Side-chain changes in a minibinder against a Poribacteria DUF2914 domain-containing protein

The starting design is a helical minibinder of 94 residues, modelled against a DUF2914 domain-containing protein from a Poribacteria bacterium. It lies across both the target's N-terminal helix and a group of its strands. Nothing here is measured in a laboratory: the structures and the effect of every change are computed predictions.

Target sequence: MIQKLYQMLILLLAGYILGGCSEQGSGGSIMVNPARGEPVVIDAALAIAINEDRPDGITNIFYDSSEQIYLWLYWANVKGRHKIEIRWFSPDEGSDDEPHREEKREFNSPNGDQITWFYINRPLSGFTEGEWFVEVFLDDLFERSYVFDIR

Starting binder sequence: MTLEEAFMQLRELFGYVRRKYYKGLLKIIRPYTMRIIDLIVEGNEEEAKRVKEEFKEEVKEVIKEHGYLPEDVVEEVLEEALEVVIEEVRRRMQ

Computed backbone of the complex, before any changes:
Amino acid sequence: MIQKLYQMLILLLAGYILGGCSEQGSGGSIMVNPARGEPVVIDAALAIAINEDRPDGITNIFYDSSEQIYLWLYWANVKGRHKIEIRWFSPDEGSDDEPHREEKREFNSPNGDQITWFYINRPLSGFTEGEWFVEVFLDDLFERSYVFDIR
Amino acid sequence: MTLEEAFMQLRELFGYVRRKYYKGLLKIIRPYTMRIIDLIVEGNEEEAKRVKEEFKEEVKEVIKEHGYLPEDVVEEVLEEALEVVIEEVRRRMQ
């Protein structure tokens, strides 16, 4: 009986953590290894602003009154010319729907390191509350996605 | 590693799938973790291990379809995170 209640408390905590993390910082991941030589994102952040090419106000929780939401990316192994595609999905889009907003950029990196950032402006009616996704493609290949929450 | 850090690593791992597969992963994580926890509480360690391996295989299969993340990295992250969860349950049962 007590262990079942404790089990439910653990489950609630797990659901809370998986559902959102307001103080998640940027950081490297053990999941990527730039020494392999393949193009890769080695650092990323969602933020309220960019200041001198760095994320400012890092968070993955925003409010429907927020003016802008930024995705900041630090790339390795991207020497030369490359194409980035960013797809922003709101809670309103189904799995097969077009993104809420799509952005495409090109860059030319002389040394193979590249900082890029993208943002989405608040719609006139505000950001739809719920879970948003941002998909990142490099040279037409899926790289990874990022998640943030509008509250 | 803390329980919170273990869940953050699992969340990081799920960022390596397209949006349409991410929600599928979220739908399976709760039933599998609940089942594993229930089995540990019941003292059925053998079945808990089997269910843990089943969960890991389902996650690896989804991530493998995208091609960017080595299977050994996925295995290492899953094993480490799930073992932290399991050990925390065991500790709190004591």

The end of the binder's first helix meets the target strand carrying R144 and S145, and the following loop and the start of helix 2 reach over target F89, F133, E135 and F142. Other parts of helices 1 and 2 rest on the largely hydrophobic N-terminal helix of the target. Binder helices 1 and 4, with the loop before helix 4, gather around M31 in a target loop. Each mutant is made from the running best, initially this design, and is compared with it.

1. The G15W mutant shows greatly reduced predicted binding to the target. Binder G15, near the end of helix 1, hydrogen-bonds through its backbone to target S145, including a direct link between the two main chains. With tryptophan there, the binder cannot be placed reliably. So close an approach probably leaves no room for an indole ring, and glycine is retained.

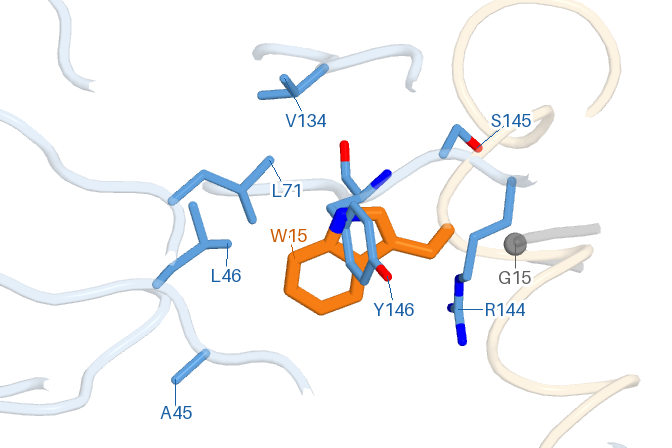
G15W laid onto the earlier pose near target R144, S145 and Y146, with the old residue in gray, the new one in orange and target residues in blue. In every panel, a dashed line is a polar contact in that particular model; the text counts only contacts that most of the models share.

2. R19N in the binder likely gives a far poorer binder than the running best. At the start of helix 2, R19 lies against target F89, E93 and F133 and hydrogen-bonds to the backbone of target E93 and G94, while its own backbone bonds to target E135. The mutant has no dependable modelled pose. Asparagine can form hydrogen bonds, but it is presumably too short to cover the aromatic rings and also reach the loop.

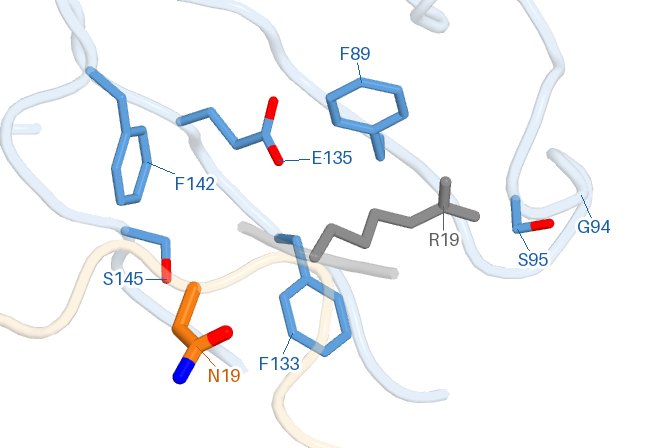
R19N superimposed on the earlier pose, among target F89, G94, F133 and E135.

3. V73Y is expected to weaken the complex with the target severely. Binder V73, in helix 4, is one of several hydrophobic residues around target M31, along with binder L13, Y16, L69 and V77. No trustworthy arrangement of the complex emerges with tyrosine. A plausible reading is that the large ring crowds a space suited to a compact side chain.

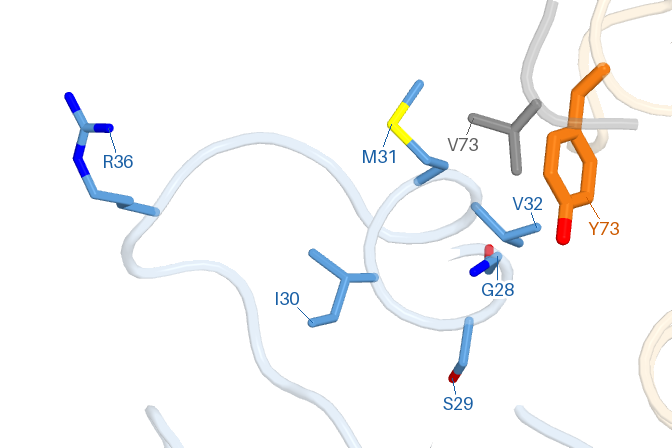
V73Y beside target S29, I30, M31 and V32.

4. Relative to the running best, V77A weakens the predicted association with the target. Binder V77 touches target M31 from one turn further along helix 4, whereas alanine makes no lasting contact. Binder E12, L13 and Y16 also lose M31, while E12 and L13 pick up the neighbouring target I30 and binder M34 gains target I10. Trimming the valine thus appears to unsettle the whole seat for the methionine, and the new contacts do not make up for it.

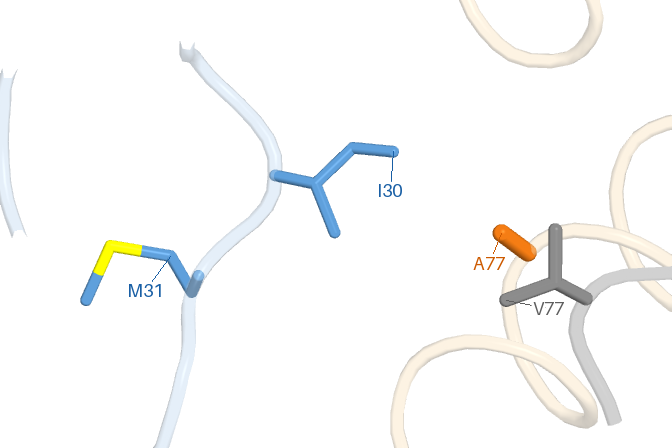
V77A with target I30 and M31.

5. The L26A mutant shows sharply reduced binding in the prediction. Binder L26, in helix 2, has no persistent contact with the target, yet the alanine mutant cannot be positioned with any certainty. Interface contacts do not explain this result. The leucine may support the binder's own fold, holding other residues where the target needs them.

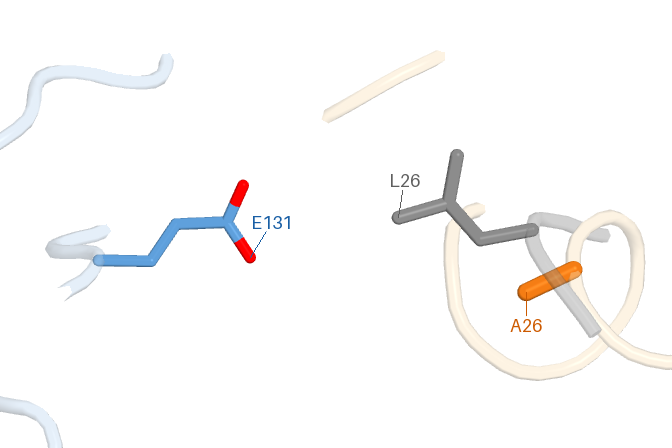
L26A laid onto the earlier pose, with target E131.

6. With V89L, the design is likely a poorer binder than the running best. Binder V89, in helix 4, only grazes target I10, and leucine holds no consistent target contact despite its greater length. So small a difference hardly accounts for the outcome, although the differently branched side chain may fit less well among the binder's helices.

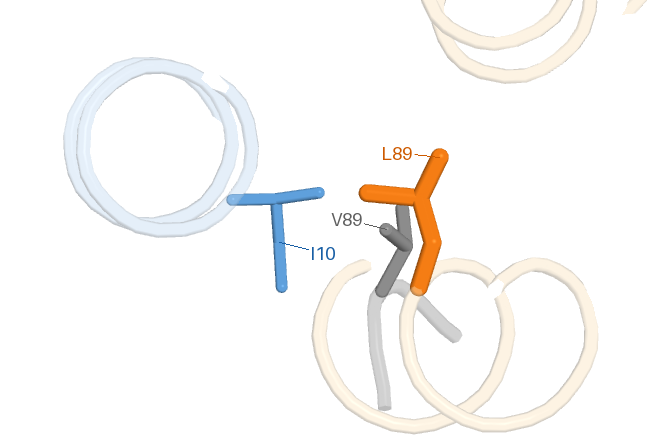
V89L next to target I10.

7. V73W is expected to leave the complex much weaker. Tryptophan gives up the valine's contact with target M31 and finds no stable replacement. The binder shifts, its E12 and L13 come away from M31, and its Y16 loses a hydrogen bond to target R144. Together with V73Y, this suggests that a bulky aromatic residue does not fit here. The starting design remains the running best.

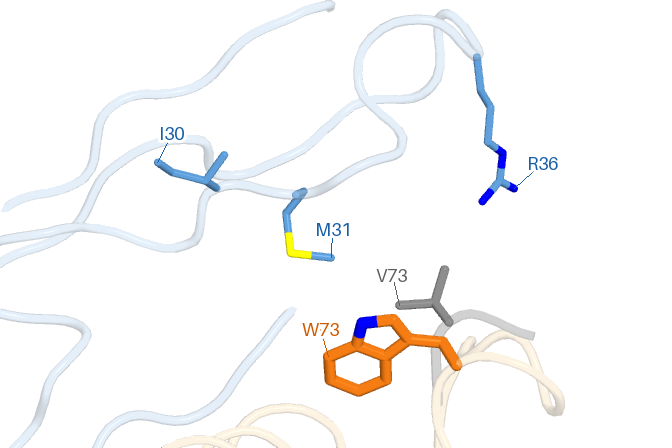
V73W with target I30, M31 and R36.

8. Relative to the running best, Y68S strengthens the modelled association with the target. In the loop before helix 4, binder Y68 rests on target F142. Serine keeps that contact, also touches target E143 and hydrogen-bonds to its backbone, and elsewhere binder K20 gains a salt bridge with target D96. The shorter side chain probably brings its hydroxyl to the strand's main chain in a way that tyrosine cannot. Y68S is carried forward as the new running best.

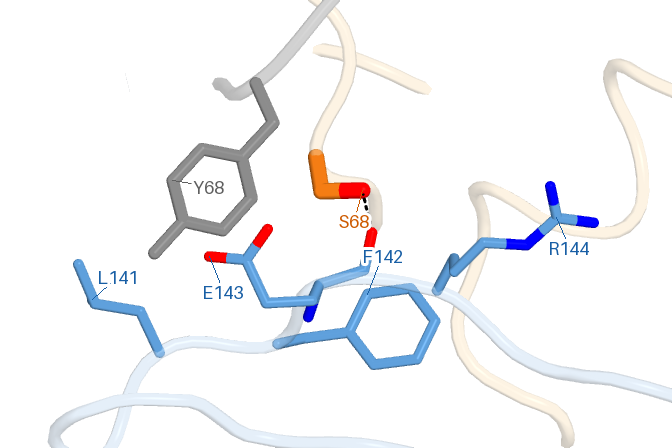
Y68S alongside target L141, F142, E143 and R144.

9. The G15D mutant shows far lower predicted binding to the target. The glycine still makes its backbone hydrogen bonds with target S145 in the running best, and aspartate leaves the binder without a credible placement. Since a small charged residue and a large aromatic one both fare badly, the likely requirement is simply the absence of a side chain against this strand.

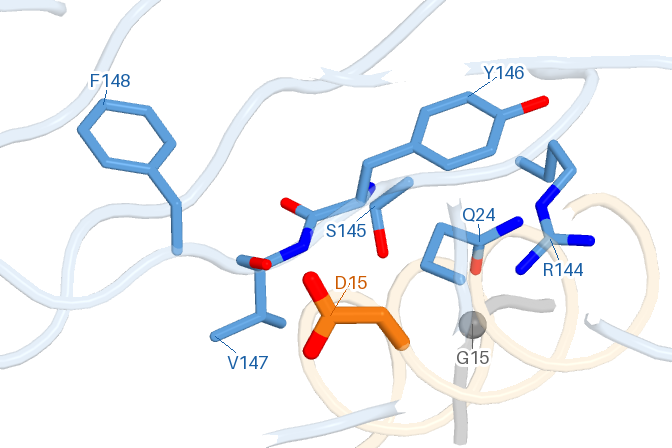
G15D superimposed on the earlier pose, near target R144, S145, Y146 and V147.

10. M34G gives a binder that is likely on par with the running best. Binder M34, in helix 2, lies against target L13 in the current model, whereas glycine just brushes target L11. The pose moves, bringing binder L3, E4 and F7 onto target I10, I17 and A14 respectively, while binder F7, S68 and P70 lose their packing against target L12, E143 and R36. These gains and losses may roughly cancel. The change is not kept.

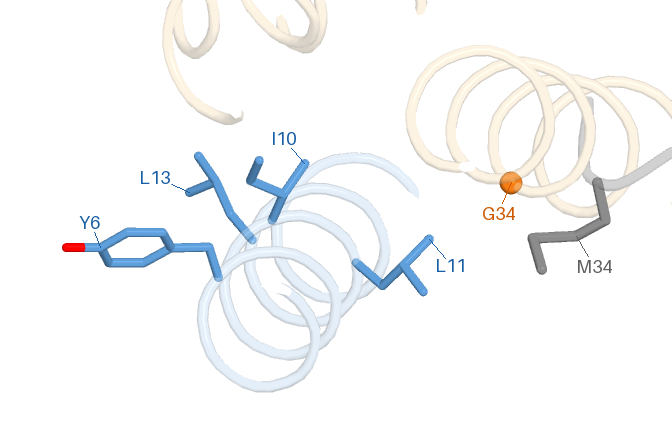
M34G facing target Y6, I10, L11 and L13.

11. F14W is expected to weaken the complex greatly. Binder F14, in helix 1, makes only glancing contact with target S145, and the tryptophan mutant yields no reliable pose. That slight contact says little about so large an effect. Because the position adjoins binder G15, a larger ring could disturb either the close approach to the strand or the packing within the binder.

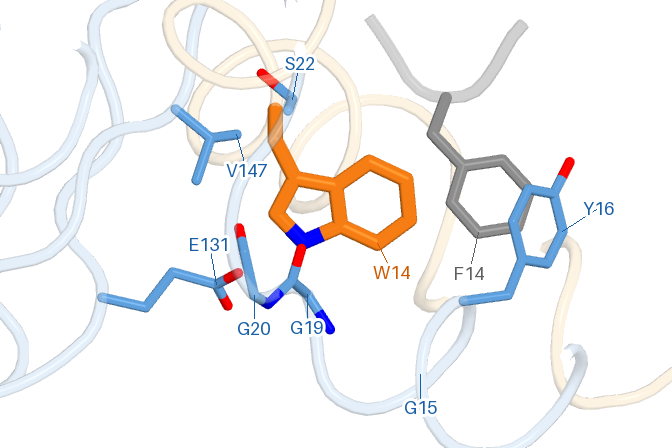
F14W laid onto the earlier pose, with target G19, G20, S22 and V147.

12. Compared with the running best, D38E does not appreciably alter the predicted association. Binder D38, in helix 2, hydrogen-bonds to target Q7 in the starting design but only skims target Y6 in the running best. Glutamate makes no regular target contact. Keeping the charge at a lightly engaged position presumably costs little and adds little, and aspartate stays.

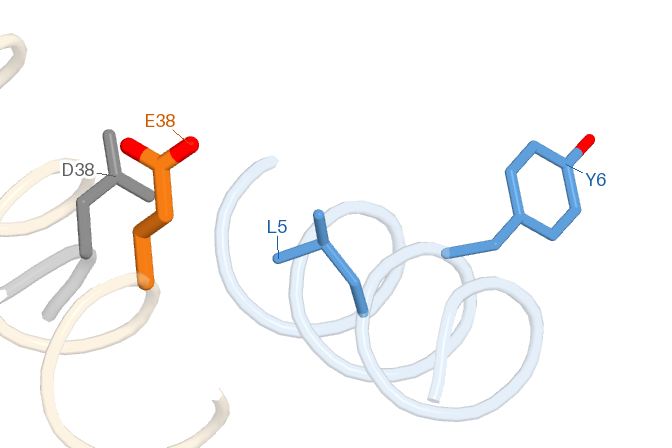
D38E near target L5 and Y6.

13. The L3E mutant shows a large drop in computed binding to the target. Binder L3, at the beginning of helix 1, sits against M8 and L12 of the target's N-terminal helix. With glutamate, no well-defined complex is predicted. A carboxylate is a poor partner for these nonpolar side chains, and the cost of shedding its water there is a likely cause.

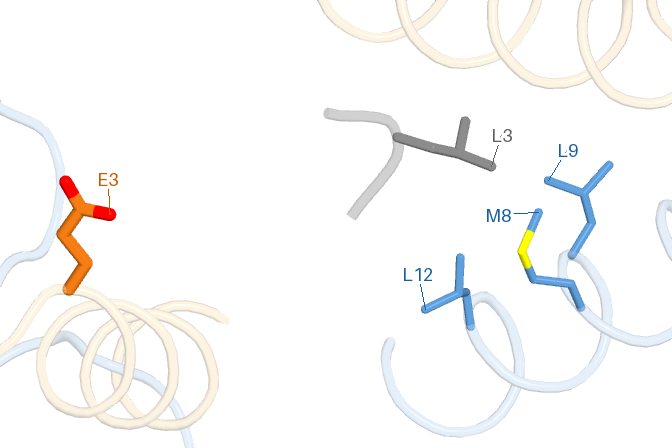
L3E superimposed on the earlier pose, with target M8, L9 and L12.

14. With Q9M, predicted binding is about level with the running best. Binder Q9, in helix 1, lies at the fringe of target S29 and M31, and methionine likewise only just reaches M31. Binder E12 loses its packing with target M31, and binder R19 its packing with target E93, without evident cost. The position seems too peripheral for added hydrophobicity to help, and the change is not carried forward.

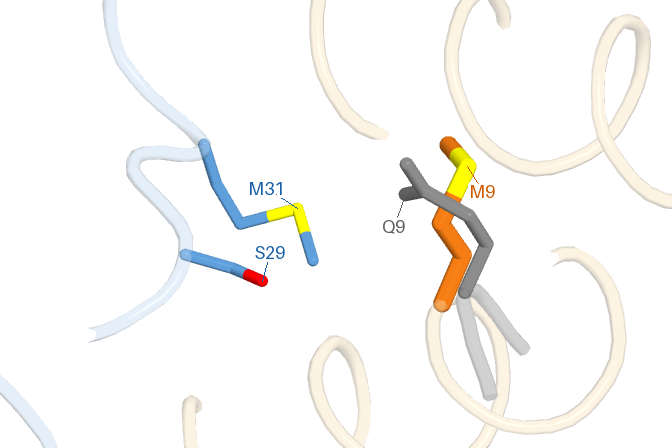
Q9M beside target S29 and M31.

15. Y22L is expected to leave the strength of the complex essentially unchanged. Binder Y22, in helix 2, leans on target F133, and leucine does the same. The salt bridge from binder K20 to target D96 disappears, while binder V85 gains a contact with target L9. Hydrophobic bulk seems sufficient against this phenylalanine, with no clear need for a ring or a hydroxyl. The running best keeps its tyrosine.

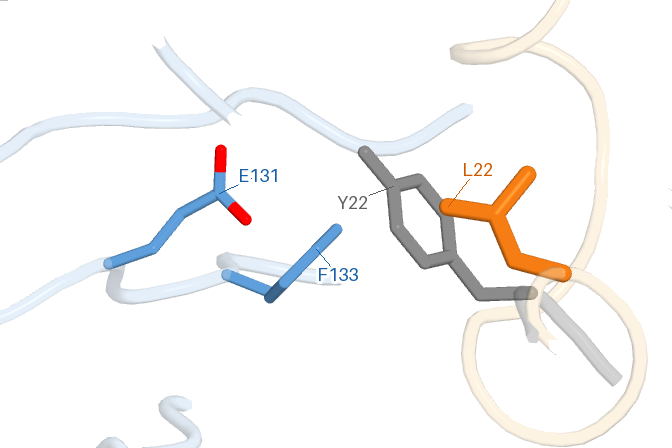
Y22L with target E131 and F133.

16. Relative to the running best, E4Y strengthens the predicted association with the target. Binder E4, in helix 1, scarcely reaches target L12, whereas tyrosine settles against target I17. The pose shifts so that binder L3 meets target I10 and binder F7 exchanges target L12 for A14 and I17, while binder R19 no longer packs against target E93. An aromatic ring probably suits this nonpolar helix better than a charge does. M34G brings a similar rearrangement without a gain, so the shift alone may not be enough. E4Y is kept.

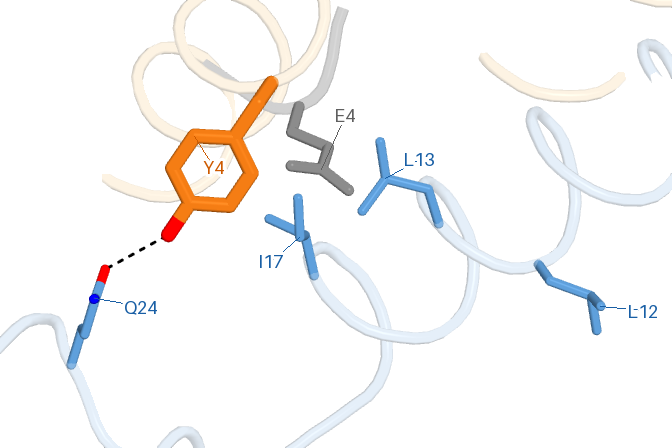
E4Y among target L12, L13, I17 and Q24.

The best design overall carries Y68S and E4Y. It is predicted to bind far better than the starting design, and its interface is modelled with confidence.

Final binder sequence: MTLYEAFMQLRELFGYVRRKYYKGLLKIIRPYTMRIIDLIVEGNEEEAKRVKEEFKEEVKEVIKEHGSLPEDVVEEVLEEALEVVIEEVRRRMQ

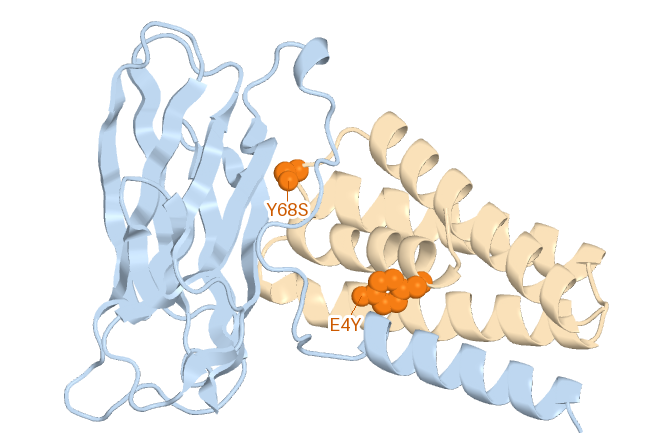
The whole final complex, with the target in pale blue, the binder in pale orange and the side chains introduced by E4Y and Y68S as orange spheres.

At the target's strands, the predictions favor a close approach with hydrogen bonds to the main chain. This means glycine at binder position 15 against target S145, and a small hydroxyl-bearing serine at 68 against target E143. It also means a long arginine at 19, which covers target F89 and F133 while reaching the backbone of E93 and G94. Around target M31 they favor compact hydrophobic residues, with valine preferred to large aromatics at binder position 73 and to alanine at 77.

Along the target's N-terminal helix, the predictions favor nonpolar or aromatic side chains, with leucine at binder position 3 and tyrosine at 4 each preferred to glutamate. Binder F14, L26 and V89 are best left alone on this evidence, since sparse contact with the target does not make a residue safe to replace. Binder positions 9, 22, 34 and 38 tolerate the one substitution tried at each, without gain. The main things to avoid, for predicted binding, are added bulk at 14, 15 or 73, shortened side chains at 19, 26 or 77, and negative charge facing the hydrophobic part of the target helix.